The target was the molybdopterin synthase subunit MoaD from Ekhidna.

Target sequence: MIVVKAFGHVKEVLGSELEVNRELIDVKSLRDYLGNEYPTIVWSTVAIAVNKKYVQDPDPISPGDEIALIPPVSGG

Starting minibinder: SPSAIEIAKLLLEEFDEVKEAADDESIIKIAEQLMDVMKWLLEDENEETDEELKDFFEKQNVEGVLEKLKAKVNQ

Predicted starting complex, target first:
């Protein structure tokens, strides 16, 4: 199980905190899962942090990790 | 931790770029996102990391910008 915290417009769709009870082995699998569950968000634009460190799609995820979904602040 | 500080630096750089071009209500939303992320970054961090994060946040005066714009919008 991993805990996912959302910010900005992602928070408006997912809520501030979500528990994901799936076996996700890496950031890519998490991004794919979120794309299937929440297709209105463009997940390629959303930065992902694991345990307060920005990560890339090939990076691993382990049970108990804390995930943050941080969209870009651009828009102006 | 050094990685938490990196997140703060990158977001504050992005905020600094956007605040020059965005309208007041957009800047308020962005500043509120930054405040939320900052609160999260300060969770479970040591005192040294907390102090460094606070220094970066104060340098950009995100809280001051937010309060000024909220007062302007609410007038």
């Amino acid at each position: 199980m991993i805990v996912v915290k959302a910010f900005g417009h992602v928070k408006e769709v997912l809520g501030s905190e979500l528990e994901v009870n799936r076996e996700l082995i890496d950031v890519k699998s998490l991004r794919d899962y979120l794309g299937n569950e929440y297709p209105t968000i463009v997940w390629s634009t959303v930065a992902i942090a694991v345990n307060k460190k920005y990560v890339q799609d090939p990076d691993p995820i382990s049970p108990g990790d804390e995930i943050a979904l941080i969209p870009p602040v651009s828009g102006g | 931790s050094p990685s938490a500080i990196e997140i703060a630096k990158l977001l504050l750089e992005e905020f600094d770029e956007v605040k020059e071009a965005a309208d007041d209500e957009s800047i308020i939303k962005i500043a509120e996102q930054l405040m939320d992320v900052m609160k999260w970054l300060l969770e479970d961090e040591n005192e040294e990391t907390d102090e460094e994060l606070k220094d970066f946040f104060e340098k950009q005066n995100v809280e001051g910008v937010l309060e000024k714009l909220k007062a302007k919008v609410n007038q």

All structures and binding outcomes here were predicted by computation, and none was checked by experiment.

The first mutant, Q33L + Q60H, scored above the starting design and became the reference. On binder helix 2, Gln33 had rested against target Gly8 and Pro71, hydrogen bonding to the proline's backbone. Leucine gave up that bond but added nonpolar contact with target Phe7. Position 60, on helix 3, had no lasting contact in either form, and the credit could not be divided.

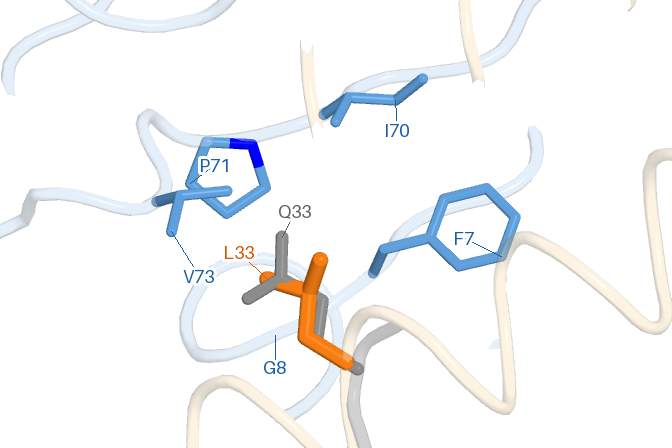
Q33L is shown by target Phe7, Gly8 and Pro71, with the old side chain gray, the new one orange and target residues blue. The close-ups each come from a single predicted structure, whose polar contacts are dashed; the text goes by what most predictions agree on, which may be fewer bonds.

L33V + D36Q lowered predicted affinity. The shorter valine reached only target Pro71, losing Phe7 and Gly8. Nearby, binder Gln36 traded aspartate's salt bridge with target Lys11 for a hydrogen bond to the Gly8 backbone. Either loss could have mattered.

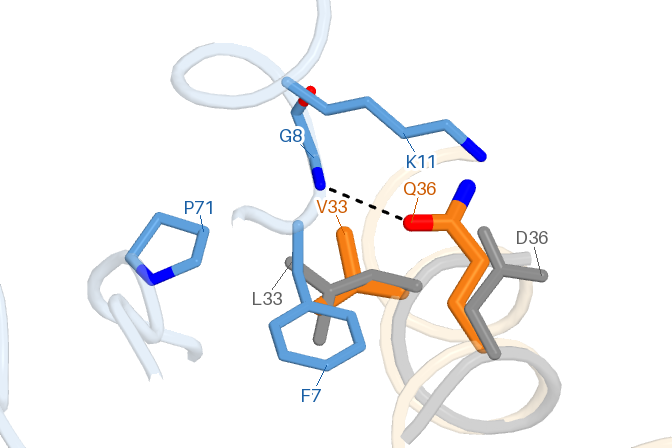
L33V + D36Q appears with target Phe7, Gly8, Lys11 and Pro71.

K9Y + L33Q scored about level with the reference and was not kept. Binder position 9, on helix 1, stayed off the target, while Gln33 regained its bond to target Pro71 and lost Phe7. Since reverting cost so little, leucine alone may not have explained the earlier gain.

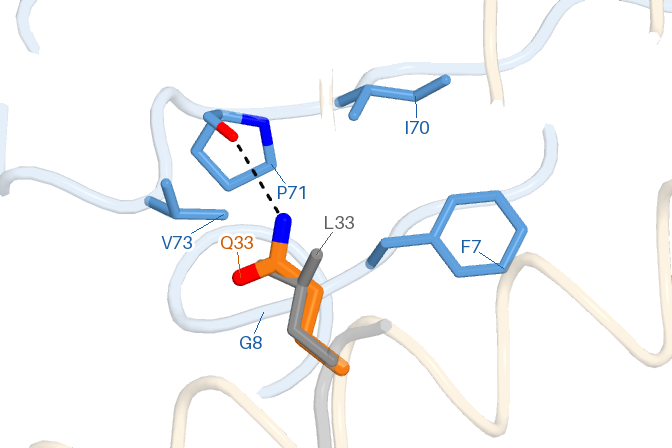
L33Q is shown beside target Phe7, Gly8 and Pro71.

S3Y + L41Y was predicted to impair binding severely. Binder Ser3 had bonded to the backbone of target Lys52, and binder Leu41 had leaned on the same lysine. The mutant could not be placed reliably, perhaps because two bulky rings crowded that target loop.

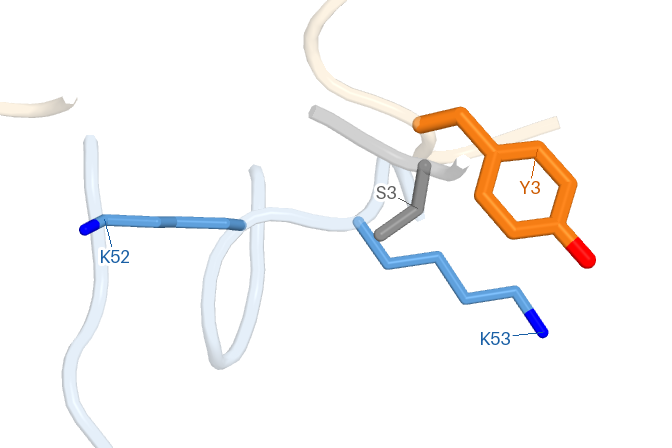
S3Y is overlaid on the reference pose near target Lys52 and Lys53.

With F15I + E43M, predicted affinity hardly moved, and the reference stood. In the binder loop, Met43 kept its backbone bond to target Lys52 but shed both a salt bridge with Lys5 and a like-charge approach to Glu66, which may have cancelled out. Binder Ile15 settled against target Val73 as other helix 1 contacts fell away.

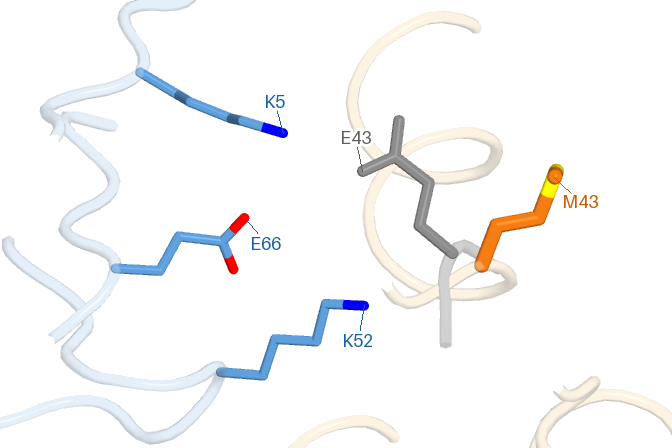
E43M is drawn with target Lys5, Lys52 and Glu66.

L41A + E43H + E45M scored far below the reference. Binder Ala41 and His43 only grazed target Lys52, so the leucine's packing went, along with Glu43's backbone bond and its salt bridge to target Lys5. Binder position 45 had little contact to lose. A weaker hold on the target's Lys52 loop was a plausible cause.

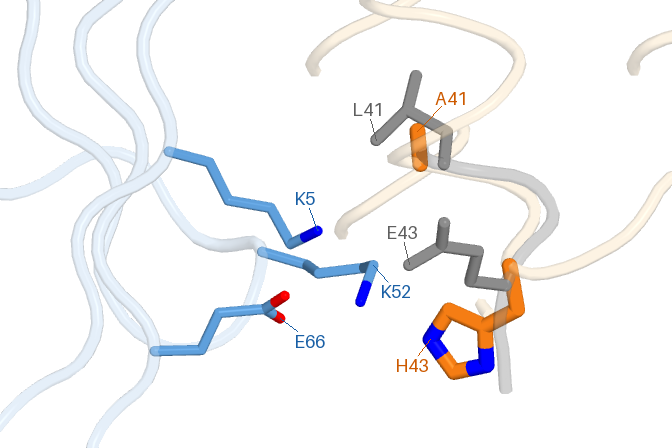
E43H and L41A appear near target Lys5, Lys52 and Glu66.

E6Q + E20K + L33F was expected to enhance affinity greatly, and all three mutations entered the new reference. The two helix 1 sites lay off the interface. Binder Phe33 kept leucine's contacts with target Phe7, Gly8 and Pro71 and added Ile70 and Val73, suggesting that the ring filled this hydrophobic patch better, though it was not tested alone. The binder also shifted: its Ser3 left the target, its Lys29 paired with target Glu12, and its Leu34 and Val37 met target Val73 and Ile70, respectively.

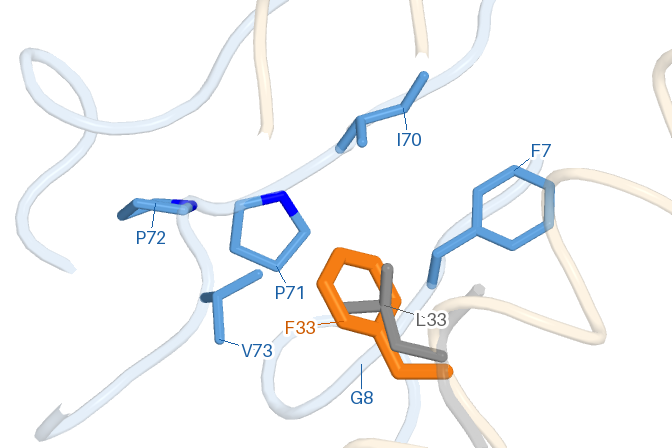
L33F is shown among target Phe7, Gly8, Ile70, Pro71 and Val73.

M38L + K59R + H60Q left the score essentially unchanged and was not adopted. Binder position 38 made no regular contact, and Arg59 lay against target Tyr54 as lysine had. Binder Gln60 exchanged histidine's bond to target Tyr54 and packing with Ile70 for bonds to the Pro71 and Val73 backbone, apparently an even trade.

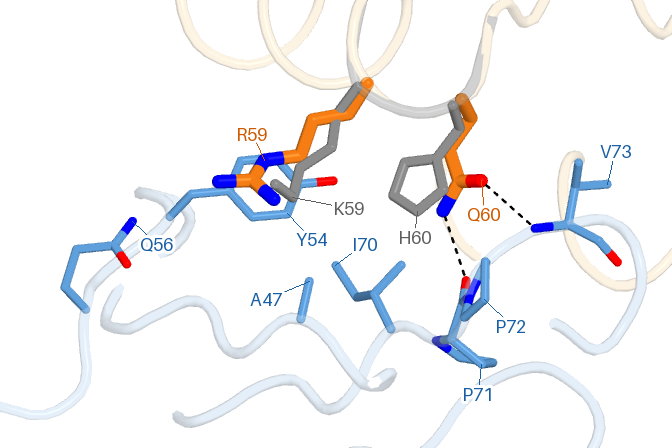
H60Q and K59R are drawn with target Tyr54, Ile70, Pro71 and Val73.

I27V + E52N roughly tied with the reference, which stayed in place. Binder position 27 was outside the interface. On helix 3, Asn52 preserved glutamate's packing against target Lys52 and added a hydrogen bond to Lys53, so a negative charge seemed dispensable there.

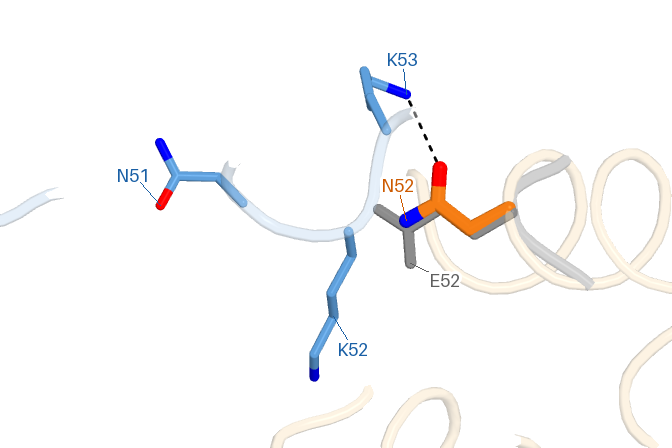
E52N appears beside target Asn51, Lys52 and Lys53.

F33Y + V37I + D55N was far inferior by the score. Binder Tyr33 bonded to the target Pro71 backbone but lost Ile70, possibly because its hydroxyl changed how the ring sat. Binder Ile37 retained valine's partners, whereas Asn55 lost aspartate's contact with target Tyr54. The extra hydrogen bond did not rescue the combination.

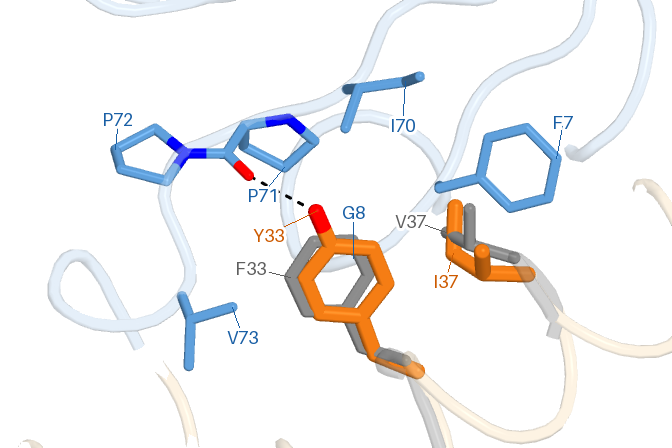
F33Y and V37I are shown with target Phe7, Ile70 and Pro71.

Predicted affinity was much lower for K29Y + L41I + K72E. Binder Tyr29 replaced the salt bridge to target Glu12 with hydrogen bonds to that residue and the Gly8 and His9 backbone. The binder's beta-branched Ile41 scarcely reached target Lys52, and its position 72 stayed clear. The pose moved, costing binder Leu34 and Val37 their packing and Trp40 its backbone bond, probably more than the new bonds repaid.

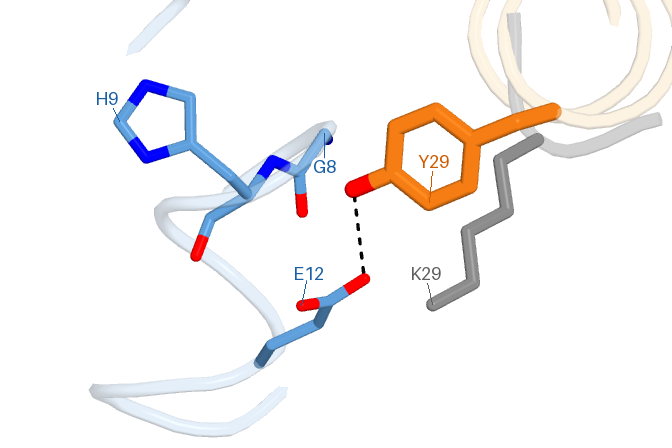
K29Y is drawn near target Gly8, His9 and Glu12.

K29Q + V37I + E52L was expected to reduce affinity sharply. Neutral Gln29 in the binder lost the pairing with target Glu12, while binder Ile37 and Leu34 lost target Ile70 and Val73. Binder Leu52 touched target Lys53 as well as Lys52, apparently too little to offset the losses along helix 2.

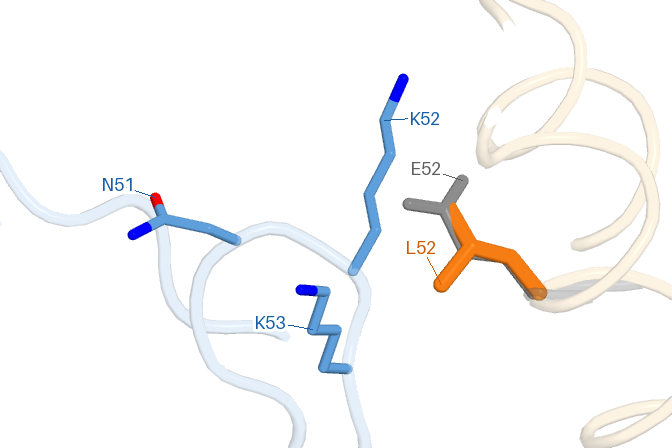
E52L appears with target Asn51, Lys52 and Lys53.

W40D + E43W scored far below the reference. Binder Trp40 had spanned target Lys5, Phe7, Lys52, Glu66 and Ala68, hydrogen bonding to Glu66, and both mutated positions had made backbone bonds to target Lys52. No dependable pose emerged. A small aspartate could hardly replace the indole's broad surface, and it may also have repelled target Glu66.

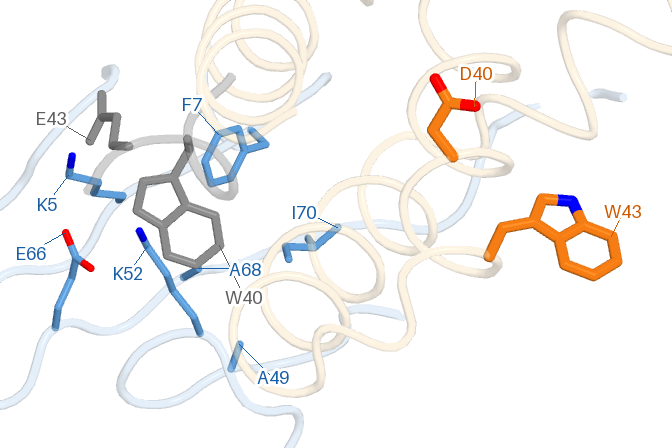
W40D + E43W is overlaid on the reference pose by target Lys5, Phe7, Lys52 and Glu66.

For F33M + L41G + E52Q, the prediction was greatly impaired binding. Binder Met33 lacked the ring's reach to target Ile70 and Val73. Binder Gly41, with no side chain and little helix preference, only brushed target Lys52, and binder Gln52 let go of it. The pose shifted to bring helix 1 into contact while helix 2 lost packing.

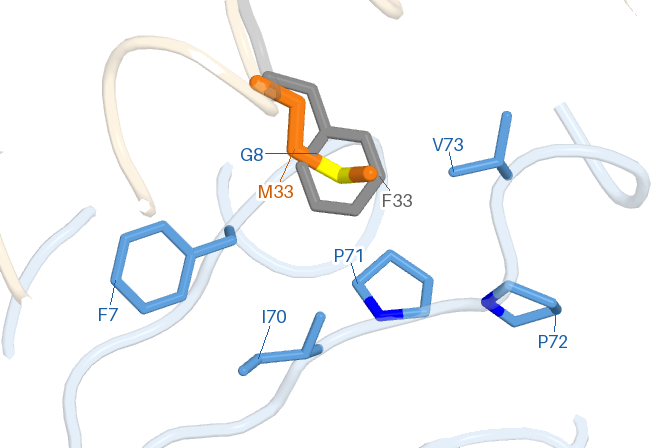
F33M is shown among target Phe7, Ile70, Pro71 and Val73.

L34I + D36I + H60L proved much inferior by the score. Binder Ile34 lost target Val73, and binder Ile36 kept target Phe7 but could not pair with Lys11. Binder Leu60 gave up histidine's contacts with target Tyr54 and Ile70. In the altered pose the salt bridge to target Glu12 also broke, so added hydrophobicity seemed a poor substitute for matched polar groups.

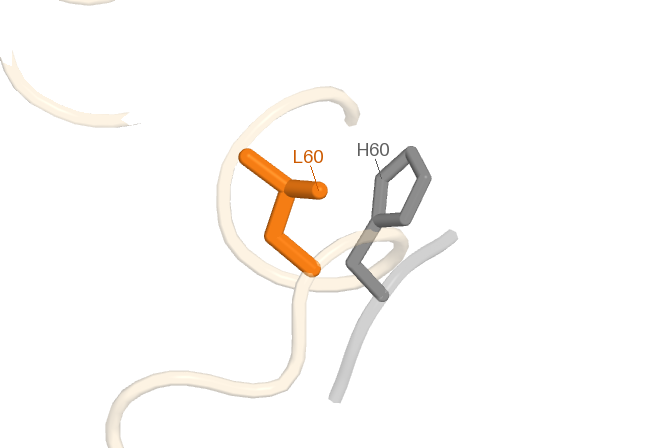
H60L is shown with the old binder superimposed on the new pose.

F33W + L41V + E52I had far lower predicted affinity. Binder Trp33 and Ile52 touched the same target residues as their predecessors, but binder Val41 nearly lost target Lys52. The binder also lost packing at Ile30 and Val37 and the backbone bond from Glu43, although its Asp44 gained a salt bridge to target Lys52. The shorter valine or the larger ring could have been responsible.

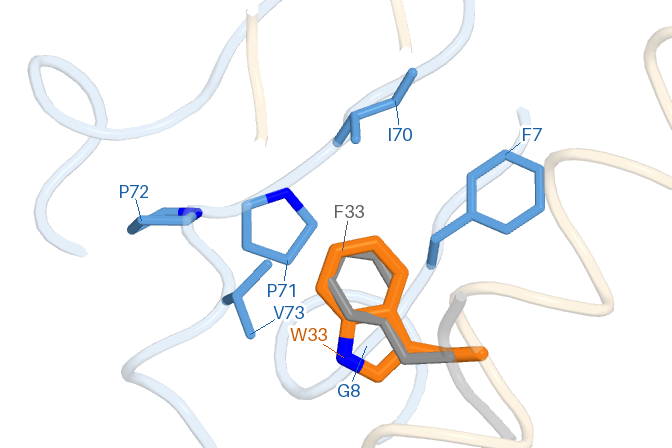
F33W is drawn with target Phe7, Ile70, Pro71 and Val73.

L34I + E48K + D55L was predicted to impair binding heavily. Binder Ile34 kept only a faint contact with target Val73, and binder Ile30 lost it. On helix 3, Lys48 reversed the charge that had paired with target Lys53. Binder Leu55 still lay against target Tyr54, making it the less obvious suspect.

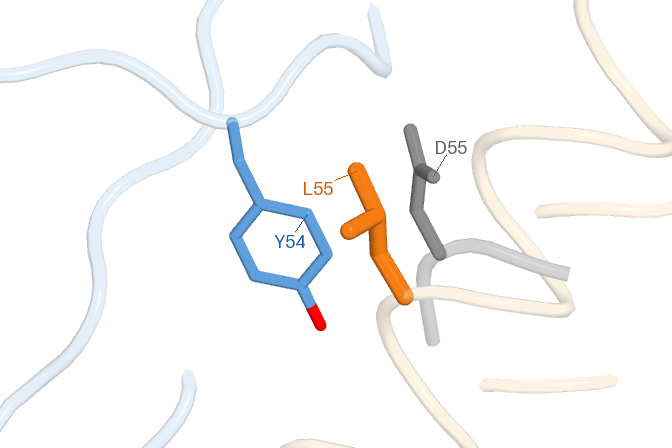
D55L appears beside target Tyr54.

F33A + L41W + V65M fell far below the reference in score. Of the ring's target partners, binder Ala33 retained only Val73. Binder Trp41 spread from target Lys52 to Lys53 and Tyr54, and Met65, on helix 4, touched target Ser74 instead of Val73. The wider loop contact apparently could not compensate for the vacated hydrophobic patch.

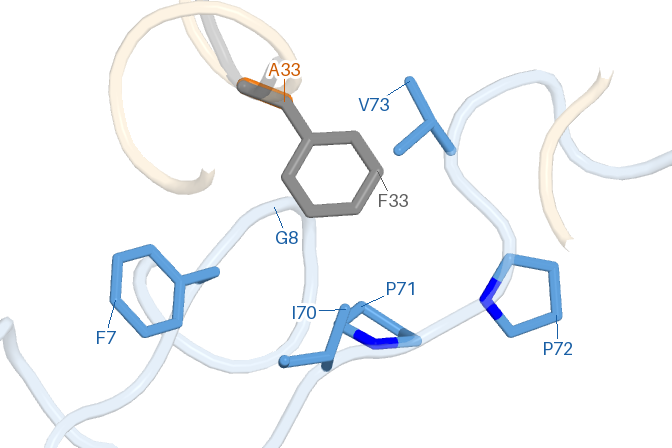
F33A is shown by target Phe7, Ile70, Pro71 and Val73.

E48D + E52Y + F56W was expected to reduce affinity greatly. Binder Asp48 kept its charge but lost the salt bridge to target Lys53, perhaps for lack of reach. Binder Tyr52 left target Lys52, and binder Trp56 lost phenylalanine's light contact with target Tyr54 and Ile70. The extra bulk on helix 3 may have driven the accompanying shift, which disengaged binder Lys29, Leu34 and Val37.

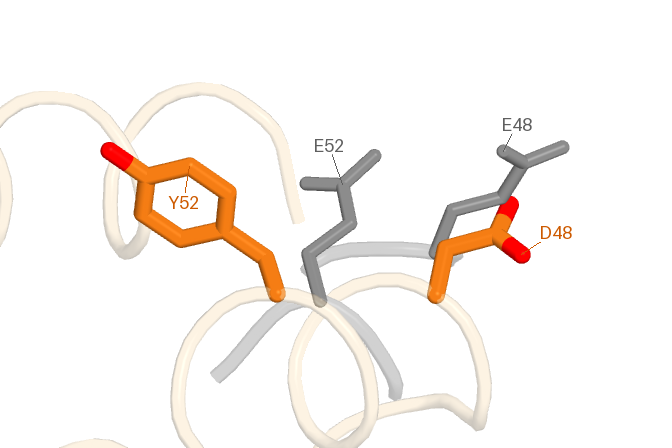
E52Y and E48D are shown with the old binder superimposed on the new pose.

The best design overall was therefore the seventh mutant, which carried E6Q + E20K + Q33F + Q60H relative to the start. It scored far above the starting design and had a confidently predicted interface.

Final sequence: SPSAIQIAKLLLEEFDEVKKAADDESIIKIAEFLMDVMKWLLEDENEETDEELKDFFEKHNVEGVLEKLKAKVNQ

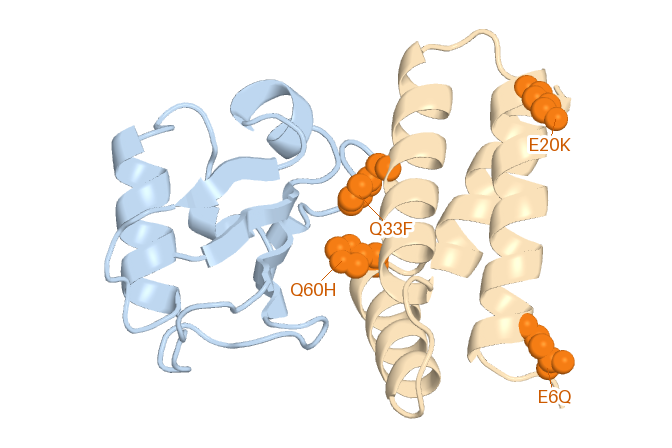
The whole final complex is shown with the target pale blue, the binder pale orange and side chains that differ from the start as orange spheres.

The predictions favored a binder that laid helix 2 across the target's nonpolar surface at Phe7, Ile70, Pro71 and Val73. Phenylalanine at binder position 33 was the best supported choice, backed by Ile30, Leu34 and Val37. Further along, binder Trp40 supplied a broad ring and a hydrogen bond to target Glu66, and binder Leu41 covered target Lys52. Every mutant that replaced this leucine scored far lower, though each carried other mutations too.

Around that core, the predictions favored complementary charges: binder Lys29, Asp36 and Glu48 opposite target Glu12, Lys11 and Lys53, respectively. Binder Asp55, Lys59 and His60 met target Tyr54, and helix 3 tolerated polar swaps to Asn52, Arg59 and Gln60. As far as combined mutations could show, the things to avoid in the binder were shrinking or enlarging Phe33, replacing Trp40 or Leu41, putting isoleucine at 34 or 37, crowding helix 3 with larger rings, and giving up those salt bridges.